Mutating an antibody against a bacterial HPr family protein

The target is a bacterial protein of the HPr phosphocarrier family, possibly one domain of it.

Target sequence: MNTRLTVNLNDFAKARKFSNETSKFLSEIDVIRGRYVVDGKSALGILTIDLSKPVDVEIHSSDPYEIKRFNDIMGEFV

The binder is an antibody Fv, numbered sequentially along each chain.

Starting design: VH: QVQLVQSGAEVKKPGSSVKVSCKASGYTFTGDIVNWVRQAPGQGLEWMGWIIPLYGVAYYNPKFKGRVTITADKSTSTAYMELSSLRSEDTAVYYCARMNYHKGMVYWGQGTTVTVSS VL: DIVMTQSPDSLAVSLGERATINCRSSQSLLGSKGINRLEWYQQKPGQPPKLLIYKASTRASGVPDRFSGSGSGTDFTLTISSLQAEDVAVYYCFHTYNDLQTFGGGTKVEIK

Here is the predicted structure of the unmutated complex.
Amino acid sequence: MNTRLTVNLNDFAKARKFSNETSKFLSEIDVIRGRYVVDGKSALGILTIDLSKPVDVEIHSSDPYEIKRFNDIMGEFV
Amino acid sequence: QVQLVQSGAEVKKPGSSVKVSCKASGYTFTGDIVNWVRQAPGQGLEWMGWIIPLYGVAYYNPKFKGRVTITADKSTSTAYMELSSLRSEDTAVYYCARMNYHKGMVYWGQGTTVTVSS
Amino acid sequence: DIVMTQSPDSLAVSLGERATINCRSSQSLLGSKGINRLEWYQQKPGQPPKLLIYKASTRASGVPDRFSGSGSGTDFTLTISSLQAEDVAVYYCFHTYNDLQTFGGGTKVEIK
Repeated sequence: MNTRLTVNLNDFAKARKFSNETSKFLSEIDVIRGRYVVDGKSALGILTIDLSKPVDVEIHSSDPYEIKRFNDIMGEFV
Repeated sequence: QVQLVQSGAEVKKPGSSVKVSCKASGYTFTGDIVNWVRQAPGQGLEWMGWIIPLYGVAYYNPKFKGRVTITADKSTSTAYMELSSLRSEDTAVYYCARMNYHKGMVYWGQGTTVTVSS
Repeated sequence: DIVMTQSPDSLAVSLGERATINCRSSQSLLGSKGINRLEWYQQKPGQPPKLLIYKASTRASGVPDRFSGSGSGTDFTLTISSLQAEDVAVYYCFHTYNDLQTFGGGTKVEIK
């Protein structure tokens, strides 16, 4: 189970659904393009990134159950 | 030198529509957010919505219930806000503002006065 | 929807004295990396608003040191440590925590 995944948010509906799902986690989630990092729970921040290419998502958690749920939920966007 | 220049003042009848423009210069019209904010006489600031011109994606304050449409034209670096079914309560100064996601609304247009009177 | 409540509605402060403005959100504005998505704006009569503070406590470029922001989560404060004549304005808090953004009702600051 991974704390960092590469996801495809290449349309508005995916990006909004993604932020709705990430907002359900207690731990911080980052969306990352190179050195540019935005709050992964913020649809607004995510949409400032060029989403025509995949981005990384990372959860800052050490809880195995939360990390499992993260992997399960993010699978839709991989 | 970033500038946002808005269209001129408007006087409108109830039931009509108004379209306010916001032309940007001195920066690339992509990657940032354009907010629309209004202020009725003697009242506070009211957020109307935003657009991300890169995607043409807009989000609206539900208070306006589909009366507001926000668009952008990347080729002219111009954002637009159209408010329909005007009421006297829509009399206000309308502002556009460029928002940097990490810093907020750093640049503001000069404001456009819209007066709705019968 | 996140409701932003400012207090007081107005206050009068003597020149050189401290002005304190409060803003409370109906839910936490604390986001990733401990960053609060809370901003303060100053508006003088006949002018557009001007950004003073972002991320709850970071002064925008060109804003004098007498302006400071503090607080986290749901409770935030704007402080003017030594009020100057040019600080007479209405001050607004504003959040960008989610898609829906909201201003507080504003606080008018006057000289006593």

The target's site includes helical residues Phe12, Arg16, Ala43, Leu44, Gly45, Leu47 and Thr48, strand residues Asp30 and Tyr36 to Asp39, and loop residues Glu28, Ile49 and Asp50. Binder residues are always marked heavy or light; the rest are the target's. All structures and changes in binding here are computed, and none is measured. Each round is built on, and compared with, the best design so far.

What does heavy I33L + heavy Y55L + light D99G do in round 1? Heavy Ile33 rests on Leu44 and Thr48, heavy Tyr55 touches Leu47 and hydrogen-bonds to the backbone of Ile49 and Leu51, and light Asp99 forms a salt bridge with Arg16.

Result: A large predicted loss, with no reliable model of the complex. Removing hydrogen bonds and a salt bridge together may be too costly, but the mutations cannot be judged separately.

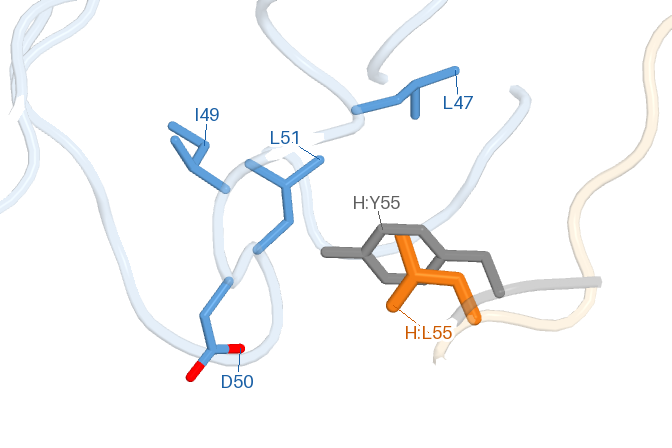
Heavy Y55L near Leu47, Ile49 and Leu51, with the old side chain gray, the new one orange and target residues blue. Here and below, any dashes link polar atoms that lie close in one sampled model; only those that persist from model to model count as bonds in the text.

How does heavy I33F + heavy Y101N + light K33R fare in round 2? Besides heavy Ile33, it replaces heavy Tyr101, which covers Val38, Leu44 and Gly45, and light Lys33, which pairs with Asp30 and makes a backbone hydrogen bond to Glu28.

Result: The combination is computed to be unfavorable. Its placement is uncertain, though disturbed packing around Leu44 is a plausible cause.

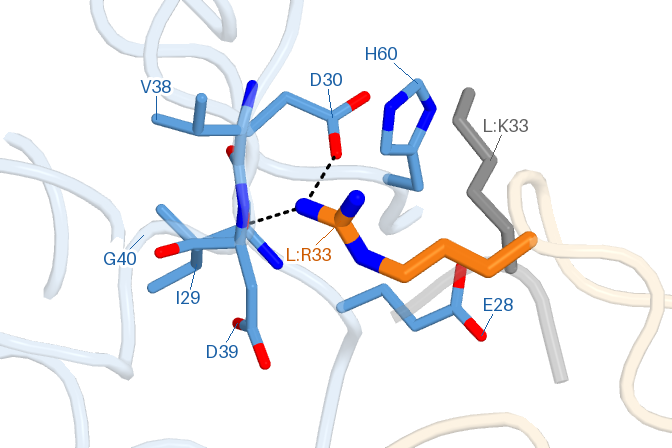
Light K33R near Glu28, Asp30 and His60.

What comes of heavy L54R + light G31A in round 3? Heavy Leu54 has no lasting target contact, and light Gly31 only grazes Glu28 and Asp39.

Result: A predicted gain, and both mutations are kept. Heavy Arg54 hydrogen-bonds to the Thr48 backbone and lies against Asp50, while light Ala31 just brushes Asp39. Arginine's reach and charge probably suit this acidic edge, although either mutation could contribute.

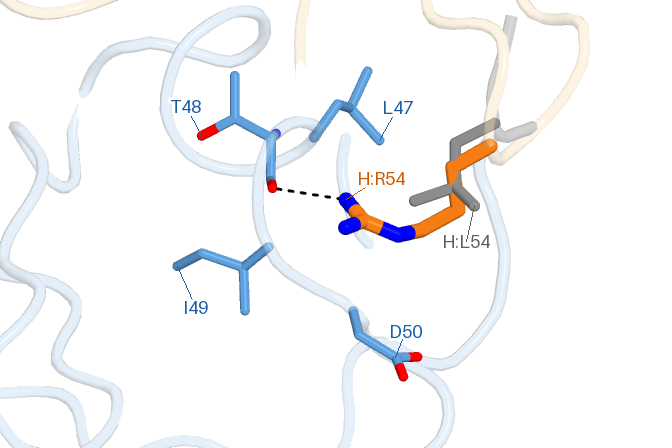
Heavy L54R beside Thr48 and Asp50.

Round 4 tries heavy Y101R alone. What happens when arginine replaces the ring lying over Val38, Leu44 and Gly45?

Result: The change is computed to be strongly unfavorable, and no dependable pose emerges. A flexible, charged side chain is probably a poor substitute on this nonpolar surface.

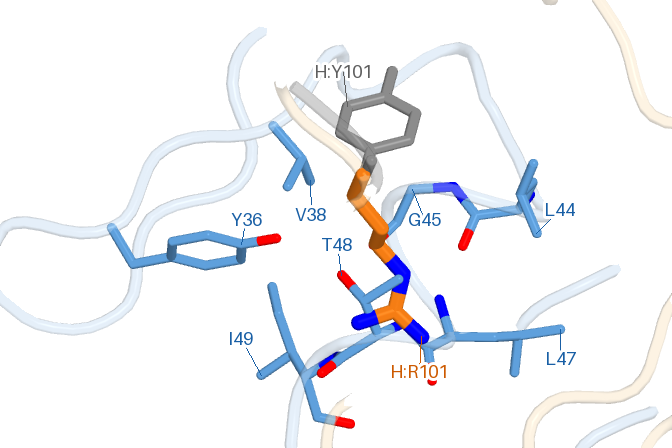
Heavy Y101R, laid onto the earlier design's pose, near Val38, Leu44 and Gly45.

What about heavy Y101F in round 5, which removes only the hydroxyl from that same ring?

Result: A predicted loss. Heavy Phe101 keeps Leu44 and Gly45 and reaches Thr48, but leaves Val38. The hydroxyl may help seat the ring, so aromatic character alone seems insufficient.

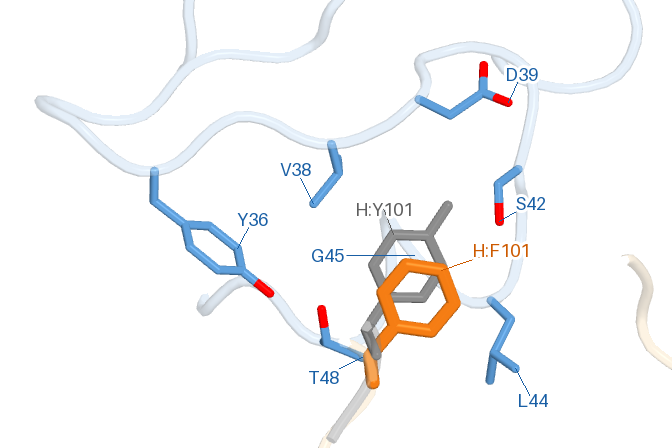
Heavy Y101F among Val38, Leu44, Gly45 and Thr48.

Where does heavy Y101N + light D99Y lead in round 6? Heavy Tyr101 again gives up its place over Val38, Leu44 and Gly45, while light Asp99, in the current model, only skims Ala43 and Leu44.

Result: To a large predicted loss, without a trustworthy pose. Asparagine is likely too small to replace the ring, but the added light-chain bulk may also matter.

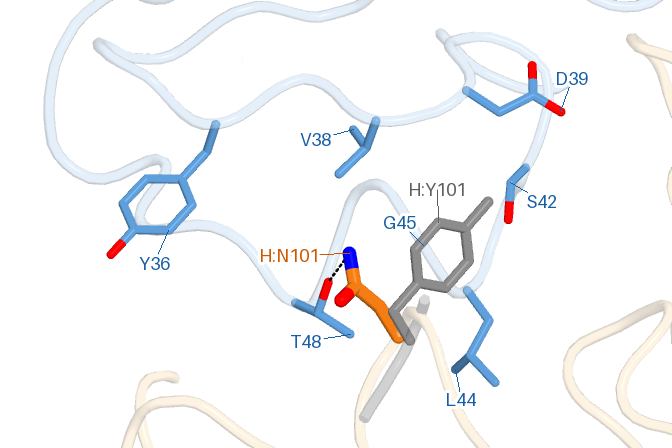
Heavy Y101N near Val38, Leu44 and Gly45.

What is the effect of heavy I33S + heavy Y101F + light S32Y in round 7? The heavy residues both contact Leu44, and light Ser32 sits against Glu28.

Result: The set is computed to be unfavorable. Light Tyr32 hydrogen-bonds to Asp30 and meets Val38 and Asp39. However, heavy Ser33 hardly reaches Leu44, heavy Phe101 misses Val38, and heavy His102 leaves Tyr36. Thinner heavy-chain packing probably outweighs the additions.

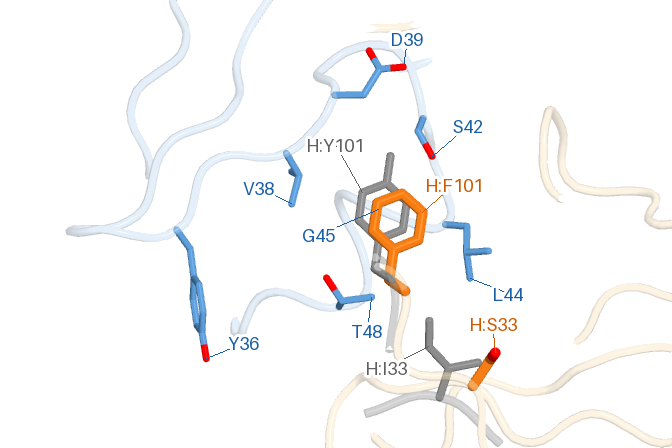
Heavy Y101F and heavy I33S near Val38, Leu44 and Thr48.

How does light K33R do by itself in round 8? Light Lys33 currently bonds to Glu28 through the backbone, to Asp30 through a salt bridge and to His60 through a hydrogen bond.

Result: It is computed to be favorable and is carried forward. Light Arg33 keeps the Glu28 and Asp30 links and gives up His60, but its broad, flat tip adds packing on Asp30 and Val37, a likely benefit. Heavy Tyr101 gains a hydrogen bond to the Asp39 backbone, while heavy Ile52 leaves Leu44. The setback in round 2 therefore probably involved the other mutations.

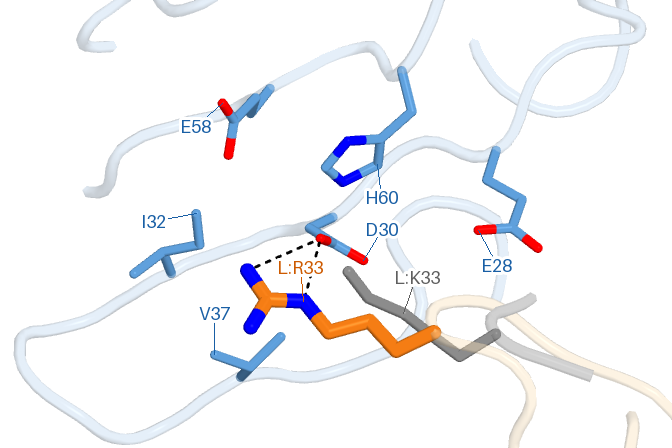
Light K33R beside Glu28, Asp30, Val37 and His60.

Round 9 reverses a charge with heavy R54E. What follows when the arginine touching the Thr48 backbone and Asp50 becomes acidic?

Result: A predicted loss. Heavy Glu54 makes no stable contact, although heavy Ile52 returns to Leu44. Glutamate cannot donate a hydrogen bond to a backbone carbonyl and is probably repelled by Asp50.

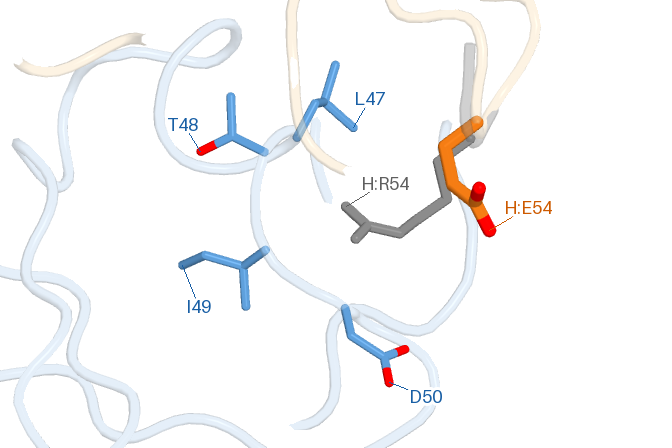
Heavy R54E near Thr48 and Asp50.

What does heavy T30P + heavy Y55N + light T96S bring in round 10? Neither threonine contacts the target consistently, whereas heavy Tyr55 leans on Leu47 and Leu51 and bonds to the Ile49 and Leu51 backbone.

Result: A predicted gain, so all three stay. Heavy Asn55 meets Phe12 and hydrogen-bonds to the Leu47 backbone, heavy Pro30 remains out of contact, and light Ser96 grazes Leu44. Heavy Ile52 now reaches Thr48, heavy Arg54 bonds to the Ile49 backbone, and light Asp99 pairs with Arg16. The smaller residue at heavy 55 may let its loop settle closer, but no mutation is isolated.

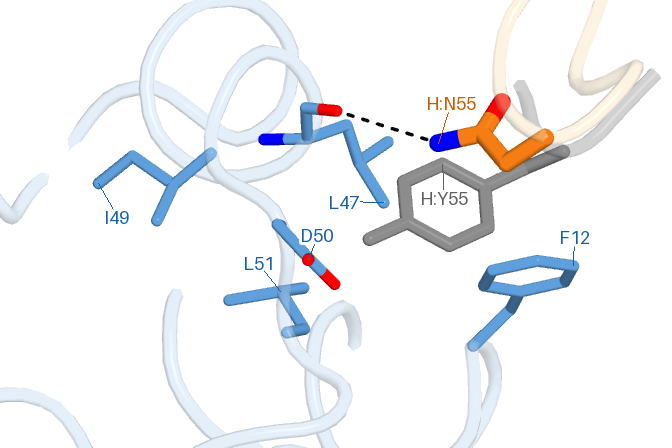
Heavy Y55N near Phe12, Leu47, Ile49 and Leu51.

What does light S32T change in round 11? Light Ser32 hydrogen-bonds to Asp30 and touches Glu28 and Asp39.

Result: Predicted binding is essentially unchanged, and serine stays. Light Thr32 loses Glu28 but keeps Asp39 and the Asp30 bond, so the extra methyl seems to be tolerated.

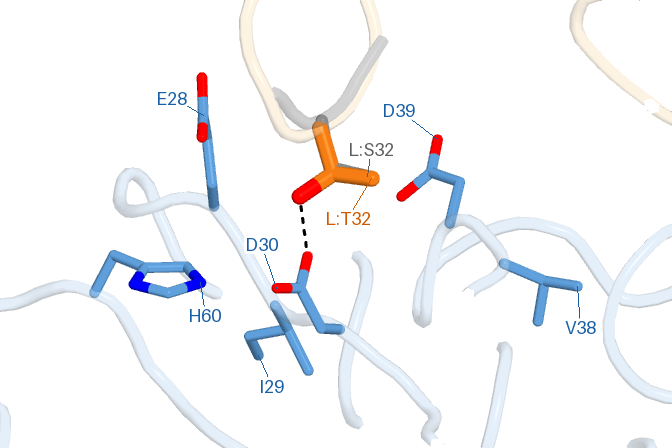
Light S32T beside Glu28, Asp30 and Asp39.

How does heavy R54L + light R33Y turn out in round 12? Heavy Arg54 bonds to the Thr48 and Ile49 backbone beside Asp50, and light Arg33 engages Glu28, Asp30 and Val37.

Result: The pair is computed to be strongly unfavorable. Heavy Leu54 makes only glancing contacts, and heavy Ile52 leaves Thr48. Light Tyr33 preserves the packing and backbone bond but cannot form the salt bridge. Losing positive charge at both acidic edges is the likely cause.

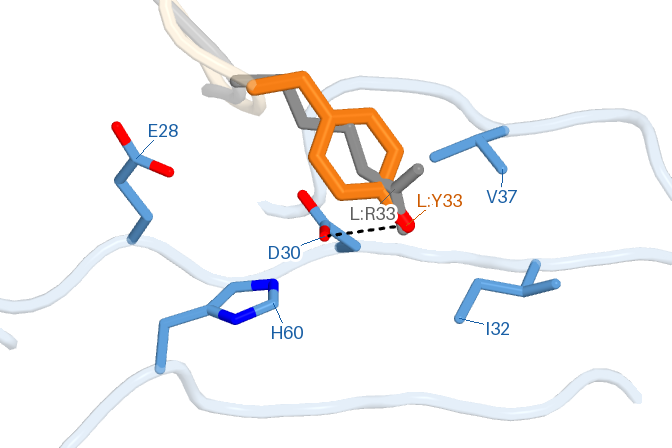
Light R33Y near Glu28, Asp30 and Val37.

What happens with heavy I52V + light D99E in round 13? Heavy Ile52 rests on Leu47 and Thr48, and light Asp99 pairs with Arg16.

Result: A predicted loss. Heavy Val52 retains only Leu47, which heavy Val57 now also touches, and heavy Arg54 loses its Ile49 bond. Light Glu99 lies against Ala43 with no salt bridge, suggesting that length matters here as well as charge.

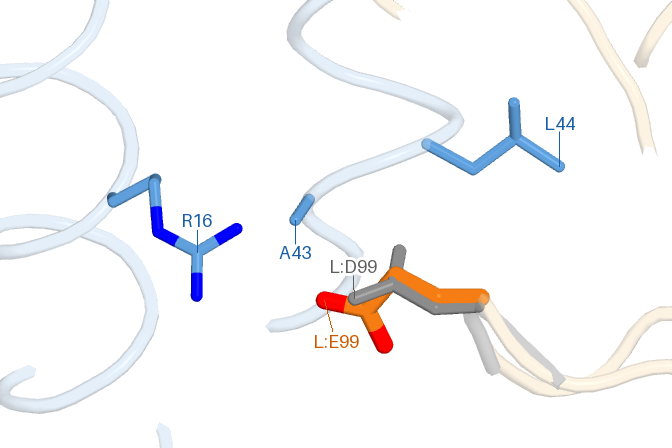
Light D99E near Arg16 and Ala43.

And heavy F29E + heavy I52V + light Q101L in round 14? Heavy Phe29 touches Tyr36, heavy Ile52 touches Leu47 and Thr48, and light Gln101 barely reaches Leu44.

Result: No clear change is predicted, and none is adopted. Heavy Glu29 drops Tyr36 and heavy Val52 drops Thr48, but light Leu101 settles on Leu44, and heavy Trp50 and heavy Val57 reach Leu47. These shifts may cancel. Heavy I52V can evidently be accommodated, which casts suspicion on light D99E in round 13.

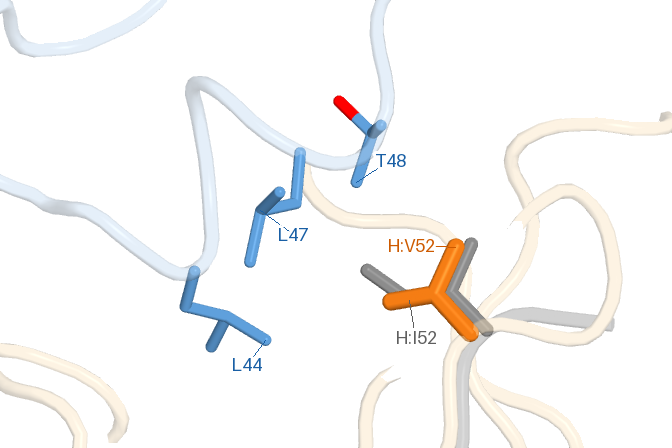
Heavy I52V near Leu44, Leu47 and Thr48.

What does round 15 show with heavy N55D + light S32A? Heavy Asn55 touches Phe12 and bonds to the Leu47 backbone, while light Ser32 bonds to Asp30 between Glu28 and Asp39.

Result: The computed effect is about neutral, so neither is kept. Both hydrogen bonds vanish, leaving heavy Asp55 on Phe12 and light Ala32 on Asp39. Heavy Tyr59 gains contact with Arg16, and heavy Tyr101 with Thr48. The lost bonds may be worth little, or the new packing may compensate.

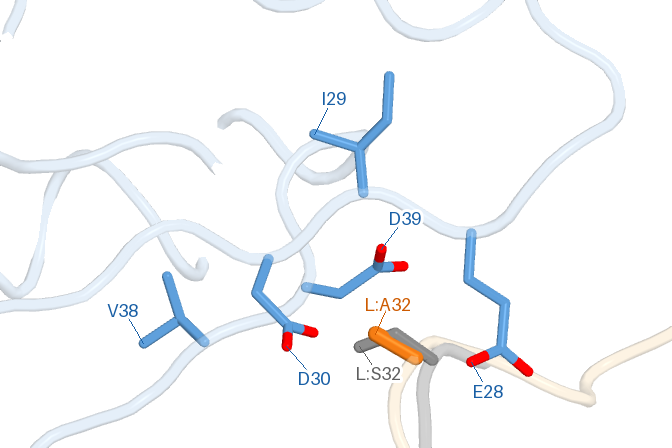
Light S32A beside Glu28, Asp30 and Asp39.

How does heavy P30L + heavy I33T perform in round 16? Heavy Pro30 has no steady partner on the target, and heavy Ile33 sits on Leu44 and Thr48.

Result: A large predicted loss. Heavy Leu30 also stays clear of the target, heavy Thr33 scarcely touches Leu44 and Thr48, and heavy Tyr101 loses Leu44. A smaller, more polar side chain probably loosens this cluster, though removing proline could also alter the loop.

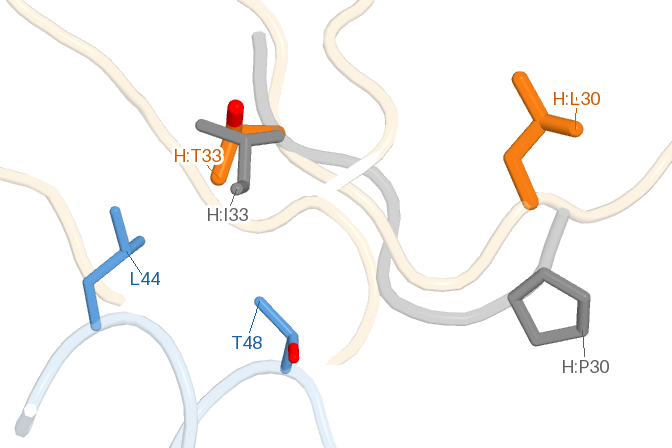
Heavy I33T and heavy P30L, with Leu44 and Thr48.

What comes of light G34S + light D99Y in round 17? Light Gly34 brushes Glu28, and light Asp99 holds the salt bridge to Arg16.

Result: The pair is computed to be strongly unfavorable. Light Ser34 has no lasting contact. Light Tyr99 spreads over Arg16, Ala43, Leu44 and Leu47, and new hydrogen bonds join heavy Tyr101 to Ser42 and light Ser32 to Asp39. Yet the salt bridge goes, heavy Arg54 and heavy His102 lose backbone bonds to Ile49 and Val37, and light Ala31 leaves Asp39. The ring may displace the binder, or the light loop may need its glycine.

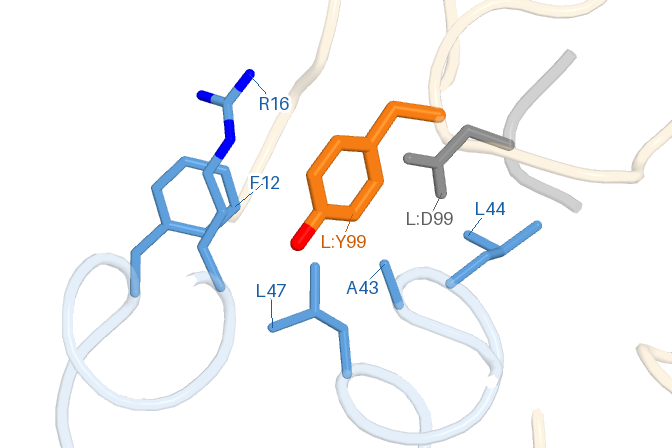
Light D99Y among Arg16, Ala43, Leu44 and Leu47.

What does heavy G31A + heavy I33L + light S96V do in round 18? Heavy Gly31 skims Thr48, heavy Ile33 rests on Leu44 and Thr48, and light Ser96 skims Leu44.

Result: A large predicted loss. Each new residue touches the same partners as before, so the contacts offer no explanation. Side-chain shape or loop strain might be responsible.

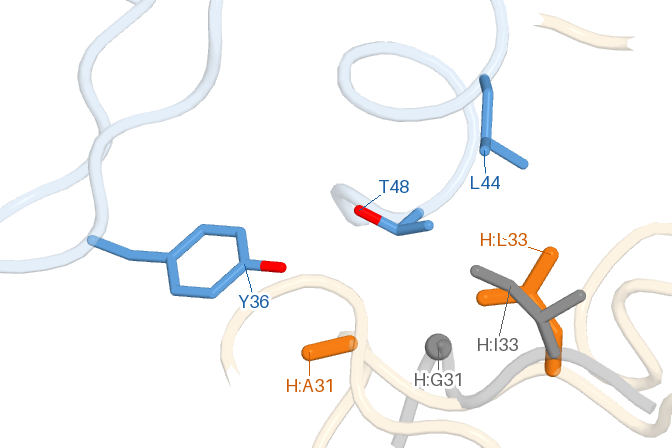
Heavy I33L and heavy G31A near Tyr36, Leu44 and Thr48.

Which design is best overall? It is the one from round 10, carrying heavy T30P + heavy L54R + heavy Y55N + light G31A + light K33R + light T96S. It shows a large predicted gain over the start, and its interface is modelled with confidence.

Final design: VH: QVQLVQSGAEVKKPGSSVKVSCKASGYTFPGDIVNWVRQAPGQGLEWMGWIIPRNGVAYYNPKFKGRVTITADKSTSTAYMELSSLRSEDTAVYYCARMNYHKGMVYWGQGTTVTVSS VL: DIVMTQSPDSLAVSLGERATINCRSSQSLLASRGINRLEWYQQKPGQPPKLLIYKASTRASGVPDRFSGSGSGTDFTLTISSLQAEDVAVYYCFHSYNDLQTFGGGTKVEIK

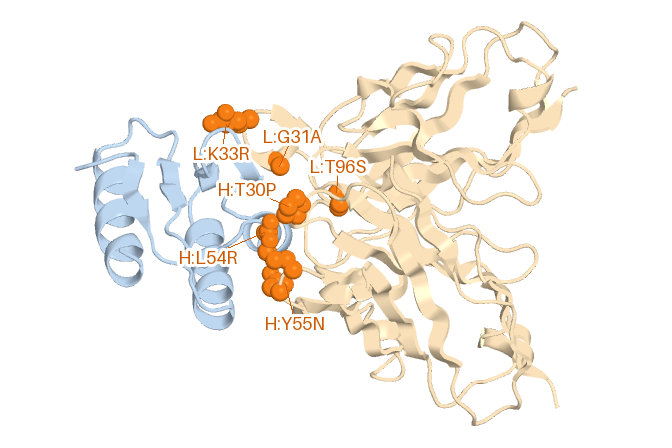
The whole final complex, with the target pale blue, the binder pale orange and side chains that differ from the start as orange spheres.

What does this target want from a binder? The predictions favor close packing around Leu44, Leu47 and Thr48, supplied by heavy Ile33, Trp50, Ile52 and Tyr101. Tyrosine outperforms every replacement tried at heavy 101. Every variant that alters heavy Ile33 is a predicted loss, though always alongside other mutations.

At the edges, they favor matched charges: arginine at heavy 54 by Asp50 and the neighboring backbone, arginine at light 33 by Asp30, and aspartate at light 99 facing Arg16. Small residues appear adequate at heavy 55 and light 32.

They argue against shrinking or charging heavy Ile33 and Tyr101, placing an acid at heavy 54, removing both arginines, and trading the Arg16 salt bridge for bulk.